# Side-chain replacements in a minibinder against a HutD family protein

The target was a HutD family protein from Rhodovarius.

Target sequence: MTVIRAASLQPRPWANGLGISRNIAQHGEGVCGFGWLIATADLTEDAAFSDYQGIDRIFTIIEGQGATLTLEGSGAIRCRPFVPASFPGDLPTFCTLDGIPGRAFNLMLDRARWRGNVTARSLAAGHPVPLQATAIHCLAGSLAVGEDVLAAGDTAMPAGRVTMAAQGGTAMVLVIDVAPAG

Starting binder sequence: PSEEETKTLKLIFRLMFNEKDDDSKSIEESIELAKEEFYEYVDEYVEGYTDEQVEEIMDDVIKKIKQ

Backbone model:
Amino acid sequence: MTVIRAASLQPRPWANGLGISRNIAQHGEGVCGFGWLIATADLTEDAAFSDYQGIDRIFTIIEGQGATLTLEGSGAIRCRPFVPASFPGDLPTFCTLDGIPGRAFNLMLDRARWRGNVTARSLAAGHPVPLQATAIHCLAGSLAVGEDVLAAGDTAMPAGRVTMAAQGGTAMVLVIDVAPAG
Amino acid sequence: PSEEETKTLKLIFRLMFNEKDDDSKSIEESIELAKEEFYEYVDEYVEGYTDEQVEEIMDDVIKKIKQ
């Protein structure tokens, strides 16, 4: 199992200066140079998203008060904290923040090759959860995954079935599942 | 109670509210359903918090929801 620590992530300011991305992990080949990718983004102002031809996105606000995504020709998605929003990455999208600053977790998928899901959940000490997942991202608290302990911002990439549990209290996590599209 | 655990509990309550909040009910109804679930959660899983501290956690989150 691989653990990717928040402190190891490299900040990459956006070209427009309106946010900072940190890539956590990527896998495979695909239309934008990856099959799928997970990353966080620090959202400092309302902004248009970059165009990612052939990419589906699952966008989850993980800090702040939420956002509204305005999709050209398709209306709007209200992104409440911890509620994932799925939309095409090649549809022009403008993000309006409900409170600044914000932070989002992104799952980016080459739609021809991969499908995925992001789920927020709470955990309590003494109540372990066995699961199979592509990645587990700690949002809050201390999280045991197998023999490793994650703090907020850390990500585990399990090699197989693992057990996760809050370590002394409660925790909030995102569970990421990715599977071949066909 | 610790500052870290209190922060985590606030996020858990916010998640419960967001799961209840939809077009079929008022914001006040969503708050009450989330409070009911949160009290049950704290009673079952959380130690070291008084009823007054649990109320303060929920009140702080509700204030931000209504901003």
């Amino acid at each position: 199992m691989t653990v990717i620590r928040a402190a190891s992530l490299q900040p990459r300011p956006w070209a427009n200066g309106l946010g900072i991305s940190r890539n956590i992990a990527q896998h495979g080949e695909g239309v934008c140079g990856f099959g799928w990718l997970i990353a966080t983004a620090d959202l400092t102002e309302d902004a248009a998203f970059s165009d990612y031809q052939g990419i589906d996105r699952i966008f989850t606000i993980i800090e702040g008060q939420g956002a509204t995504l305005t999709l050209e020709g398709s209306g709007a998605i209200r992104c409440r904290p911890f509620v994932p929003a799925s939309f095409p990455g090649d549809l022009p999208t403008f993000c309006t923040l409900d409170g600044i600053p914000g932070r989002a977790f992104n799952l980016m998928l080459d739609r021809a090759r991969w499908r995925g899901n992001v789920t927020a959940r709470s955990l309590a000490a003494g109540h372990p959860v066995p699961l199979q997942a592509t990645a587990i991202h700690c949002l809050a608290g201390s999280l045991a995954v197998g023999e490793d302990v994650l703090a907020a911002g850390d990500t585990a990439m399990p090699a197989g079935r693992v057990t996760m549990a809050a370590q002394g209290g409660t925790a909030m996590v995102l569970v990421i599942d990715v599977a071949p599209a066909g | 109670p610790s500052e870290e655990e209190t922060k985590t509990l606030k996020l858990i309550f916010r998640l419960m509210f967001n799961e209840k909040d939809d077009d079929s009910k008022s914001i006040e109804e969503s708050i009450e359903l989330a409070k009911e679930e949160f009290y049950e959660y704290v009673d079952e899983y959380v130690e070291g918090y008084t009823d007054e501290q649990v109320e303060e956690i929920m009140d702080d989150v509700i204030k931000k929801i209504k901003q």

Nothing here was measured in an experiment: the structures and the effects on binding were all computed predictions.

## 1. L15I and K64E

The first step introduced L15I and K64E into the binder, and predicted affinity decreased sharply. L15, in helix 1, had rested against target residues F82, A120, R121 and M172, while K64, in helix 3, had only grazed target Q65. The variant could not be placed on the target with confidence.

Isoleucine branches closer to the backbone than leucine and may have fitted this largely nonpolar patch poorly, although the charge reversal at position 64 could also have contributed. The starting design remained the template, the best design so far and the basis for the next step.

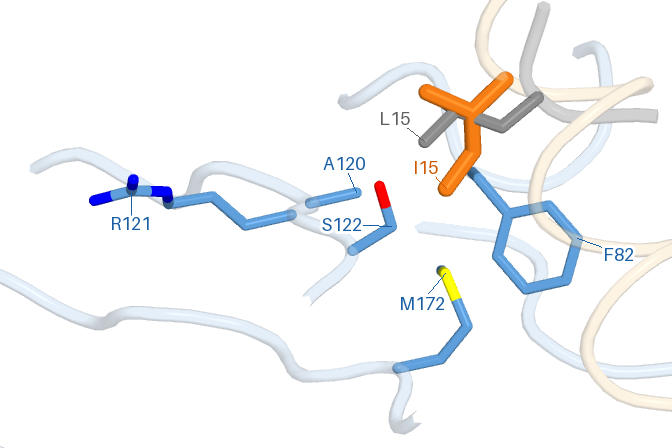
L15I is shown with the old side chain in gray, the new one in orange, and target F82, A120, R121, S122 and M172 in blue. Here and below, any dashes link polar atoms that lie close in one sampled model; the text goes by what most predictions agree on, which may be fewer bonds.

## 2. L9F and L15M

With L9F and L15M, both in helix 1, the design ranked far worse. F9 lay against target T170, which L9 had only brushed, and M15 kept the partners of the leucine it replaced. Binder Y41 gained contact with target S122 and a hydrogen bond to T170, but binder E5 lost its packing against T170 and its hydrogen bonds to that residue's backbone and side chain.

The bulkier ring may have disturbed the polar contacts around T170, though a cost from the flexible methionine could not be excluded. Neither replacement was kept.

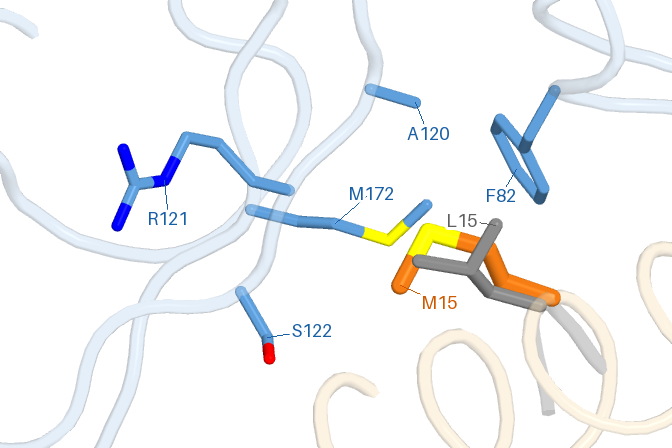
L15M is shown beside target F82, A120, R121, S122 and M172.

## 3. E5N and Y41W

The modelled interaction became much stronger after E5N and Y41W. In helix 1, N5 did what glutamate had done, touching target G169 and T170 and hydrogen bonding to the backbone and side chain of T170. In helix 2, Y41 had leaned on T170 alone, whereas W41 also covered target S122, L123 and A124. Binder L9 took up contact with T170 as I12 lost it, and binder R14 let go of target Q65 and P81.

The broad indole ring, lying across the target's strands, offered the most visible explanation, but its effect was not separated from that of E5N. Both replacements entered the template.

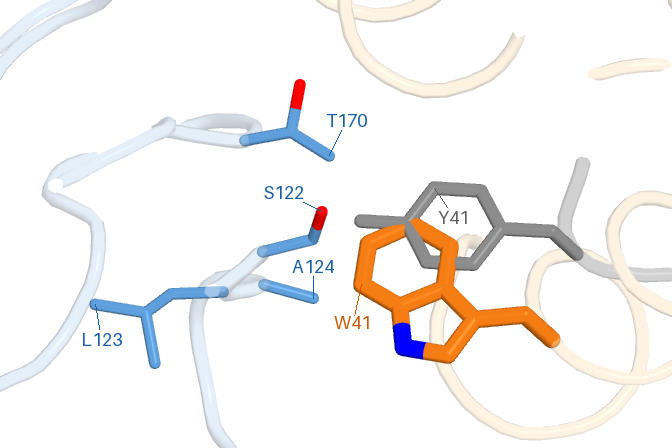
Y41W is shown with target S122, L123, A124 and T170.

## 4. N18S and Y45R

The combination of N18S and Y45R was computed to be favorable. In helix 1, the smaller S18 preserved the hydrogen bond to the backbone of target P81 while giving up asparagine's contact with R80. In helix 2, R45 reached target A124 as well as H127, the tyrosine's partner. Binder R14 also settled against target P81 and F82, and binder D21 formed a salt bridge with target R78.

A compact serine may have let its neighbors approach this target loop, or arginine's long chain may have suited the surface near H127. Both were carried forward.

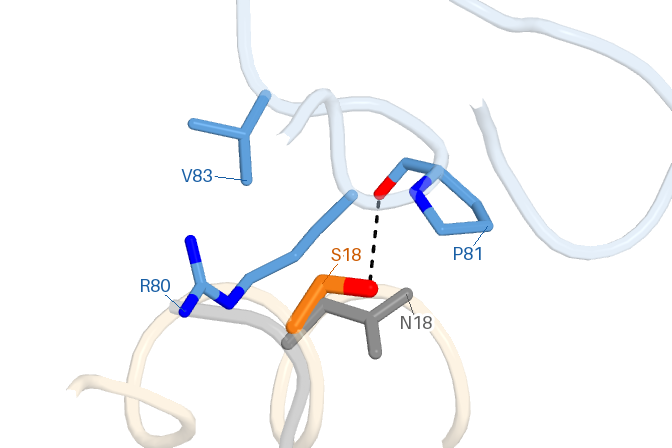
N18S is shown next to target R80, P81 and V83.

## 5. L15I and S18I

Replacements L15I and S18I made the design far less likely to bind, by the model. I15 still met target F82 and M172 but no longer reached A120. I18 lay against target R80 and P81, without the hydroxyl needed for serine's hydrogen bond. Binder R14 traded its contact with F82 for a hydrogen bond to the backbone of target G64, binder L11 gained M172, and the salt bridge from binder D21 to target R78 disappeared.

This second setback with I15 suggested a poor fit for its branched shape, although the lost polar contacts were also plausible causes. The template was retained.

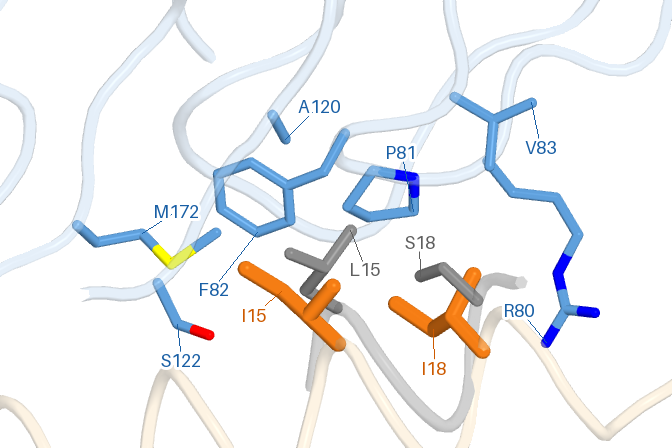
L15I and S18I are shown among target R80, P81, F82, A120 and M172.

## 6. L15H and R45V

Predicted affinity was essentially unchanged by L15H and R45V. H15 maintained the contacts with target F82, A120 and M172, and V45 those with A124 and H127. Binder L9, I12 and S18 added contacts with target T170, M172 and R80, respectively, without a net benefit.

A flat, moderately polar ring apparently could stand in for leucine, and position 45 did not seem to require a positive charge. The pair was not adopted.

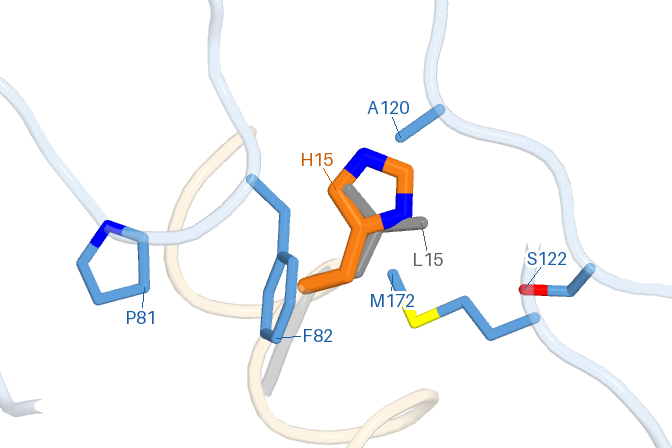
L15H is shown with target P81, F82, A120, S122 and M172.

## 7. L9F and S18D

Together, L9F and S18D were computed to be strongly unfavorable. In the template, L9 had skimmed target T170 and S18 had donated a hydrogen bond to the backbone of target P81. No reliable binding arrangement emerged for the variant, so its contacts could not be read.

A charged aspartate cannot donate to a backbone carbonyl, which might have outweighed any attraction to nearby target R80. However, F9 had also accompanied the decline in step 2, leaving either replacement suspect. Both were discarded.

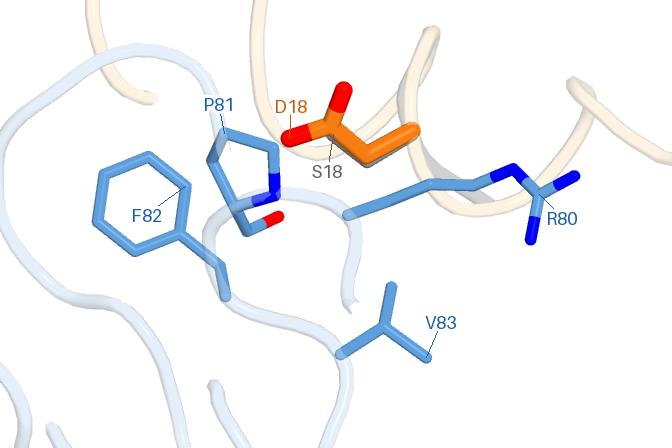
S18D is shown near target R80, P81, F82 and V83, with the variant laid onto the template's pose.

## 8. L15F and W41Y

The design carrying L15F and W41Y ranked about level with the template. F15 occupied the patch formed by target F82, A120 and M172. The restored Y41 touched target S122 and hydrogen bonded to the backbone of L123, but lacked tryptophan's packing over L123, A124 and T170. Binder E4 and T8 gained interactions with target G141, and binder L9 with T170.

These additions, or the phenylalanine itself, may have compensated for the smaller ring at position 41. Tryptophan was evidently dispensable in this setting, but the template stayed as it was.

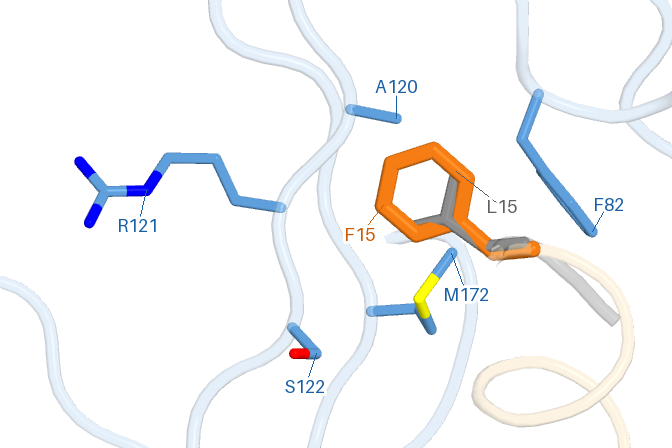
L15F is shown against target F82, A120, R121, S122 and M172.

## 9. N5P and L15Q

After N5P and L15Q, the modelled interaction became much weaker. N5 had hydrogen bonded to target T170, and L15 had covered target F82, A120 and M172; the variant had no dependable placement.

Proline lacks asparagine's hydrogen-bonding groups and can distort a helix, while glutamine would bring a flexible, polar amide to a nonpolar surface. Either could have unseated helix 1, and neither was carried forward.

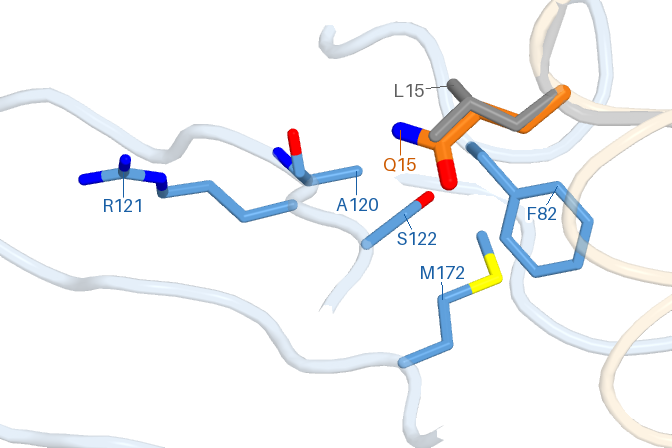
L15Q is shown by target F82, A120, R121, S122 and M172, with the variant superimposed on the template's pose.

## 10. E4K and N5E

The replacements E4K and N5E were computed to be roughly neutral. Near the start of helix 1, E4 had scarcely reached target G141 and S142, whereas K4 lay against G141 and hydrogen bonded to S142. E5 reproduced asparagine's contacts with target G169 and T170, hydrogen bonds included, and binder L9 gained contact with T170.

Position 5 thus appeared to accept either polar side chain. The lysine's new bond brought no evident advantage, perhaps because it competed with water. The template was unchanged.

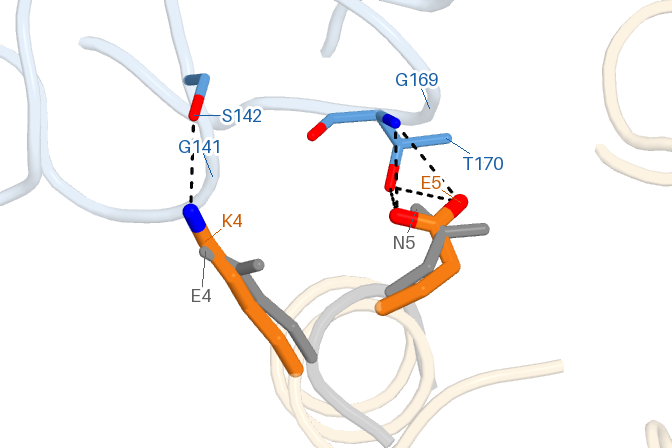
E4K and N5E are shown with target G141, S142, G169 and T170.

## 11. T8F and R45A

Predicted affinity fell steeply with T8F and R45A. T8, in helix 1, had nestled against target A140, T170 and A171, and R45 had lain along target A124 and H127. The variant's position on the target was uncertain.

A phenyl ring was probably too large for the space that threonine filled, and alanine would have removed most of the reach at position 45. Their separate costs were unknown, and both were dropped.

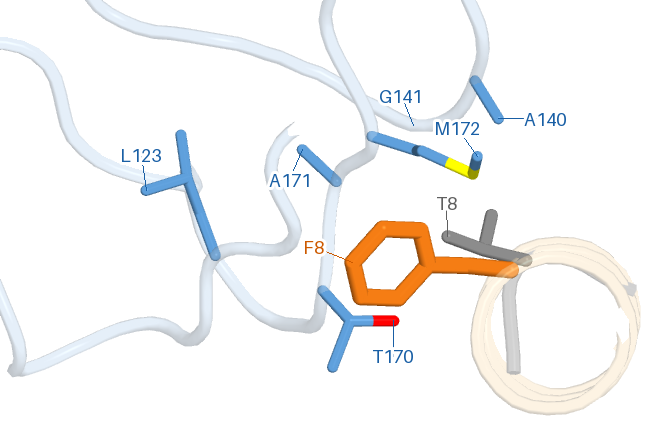
T8F is shown among target A140, G141, T170, A171 and M172, with the variant placed in the template's pose.

## 12. L11I and R14V

With L11I and R14V in helix 1, the design was about as likely to bind as the template, by the model. I11 retained target F82 and added M172, while V14 kept arginine's contacts with target P81 and F82. Binder L9, I12 and S18 gained packing, but binder D21 lost its salt bridge to target R78.

The result suggested that position 14 served mainly as a nonpolar surface, which either valine or arginine's hydrocarbon stem could supply. The template was kept.

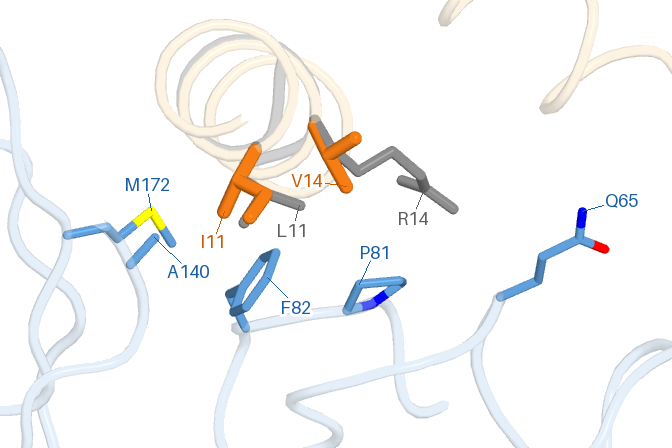
L11I and R14V are shown beside target Q65, P81, F82, A140 and M172.

## 13. L9I and R45F

The variant with L9I and R45F ranked far worse. L9 had made only glancing contact with target T170, and R45 had met target A124 and H127. No trustworthy complex was predicted after the change.

The contacts did not explain this result, especially as position 45 had accommodated both tyrosine and valine. Every replacement of L9 had coincided with a large decline, hinting at a role in the binder's own packing, but none was made alone. The pair was rejected.

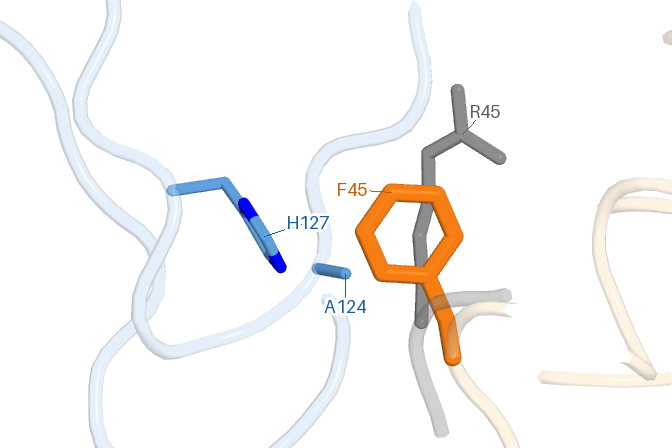
R45F is shown with target A124 and H127.

## 14. N5Y and V46L

Introducing N5Y and V46L greatly weakened the modelled interaction. N5 had fitted against target G169 and hydrogen bonded to T170, while V46, in a binder loop, had been at the fringe of T170. The variant lacked a well-defined binding mode.

Tyrosine's rigid ring probably could not place its hydroxyl where asparagine or glutamate had bonded, although the larger L46 might also have disturbed the fit. Neither entered the template.

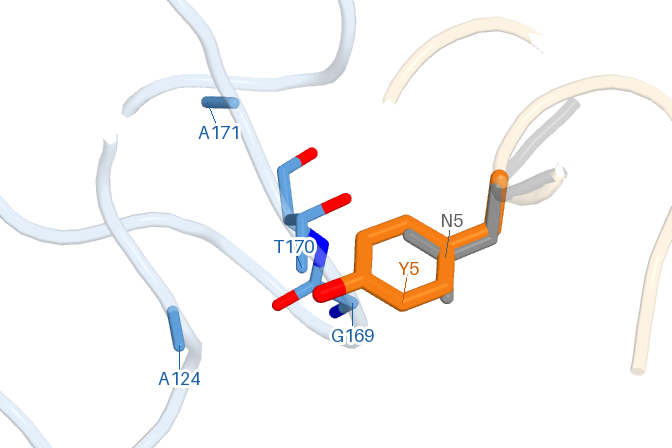
N5Y is shown near target A124, G169, T170 and A171, with the variant overlaid on the template's pose.

## 15. D21S and E44D

D21S and E44D left predicted affinity about the same. D21, in a binder loop, had formed salt bridges with target R78 and R80 and a hydrogen bond from its own backbone to R80. S21 merely rested against R80. Position 44, in helix 2, stayed in marginal contact with target H127.

The salt bridges therefore seemed to contribute little, as is common for charge pairs exposed to water. The template again stood.

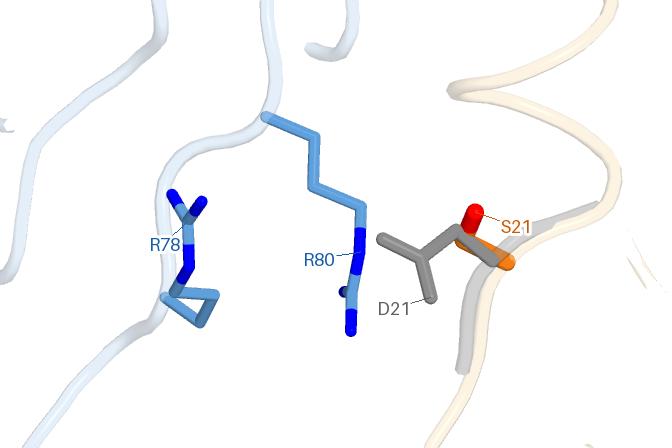
D21S is shown alongside target R78 and R80.

## The final design and what the predictions favored

The best design was the template from step 4, carrying E5N, N18S, Y41W and Y45R. It ranked far better than the starting design, and its interface was predicted with confidence.

Final binder sequence: PSEENTKTLKLIFRLMFSEKDDDSKSIEESIELAKEEFYEWVDERVEGYTDEQVEEIMDDVIKKIKQ

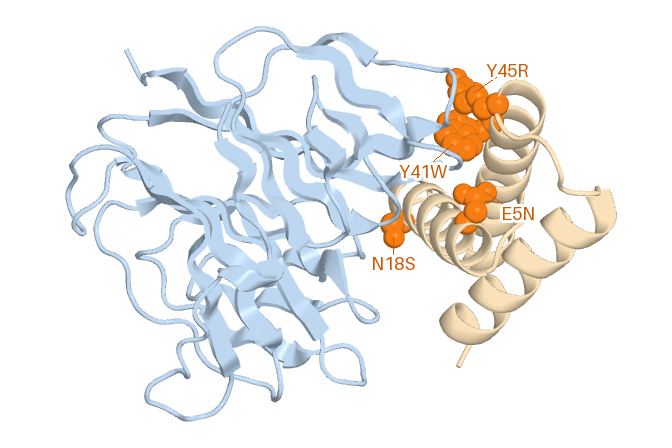
The whole final complex is shown with the target in pale blue, the binder in pale orange, and side chains that differ from the start as orange spheres.

The predictions favored a binder whose first helix combined polar contacts near its ends with packing in between. At position 5, asparagine or glutamate hydrogen bonded to target T170, and at position 18, a small donor such as serine met the backbone of target P81. Between them, a compact T8 fitted beside target A140 and A171, while binder L11, I12 and R14 covered target F82, S122 and P81. Position 15 suited leucine against target F82, A120 and M172, with histidine and phenylalanine tolerated in the combinations tried.

On helix 2, the favored arrangement placed an aromatic ring at position 41, tryptophan giving the broadest coverage of target S122 to A124 and T170. Arginine or valine at position 45 reached target A124 and H127. Charge at binder positions 14, 21 and 45 appeared optional.

The predictions disfavored designs with proline or tyrosine at 5, a bulky ring at 8, replacements of L9, isoleucine, methionine or glutamine at 15, isoleucine or aspartate at 18, and alanine or phenylalanine at 45. Each came paired with another replacement, so these cautions applied to individual residues only by inference. Overall, the modelled target favored close nonpolar fit with the hydrogen bonds to T170 and P81 preserved.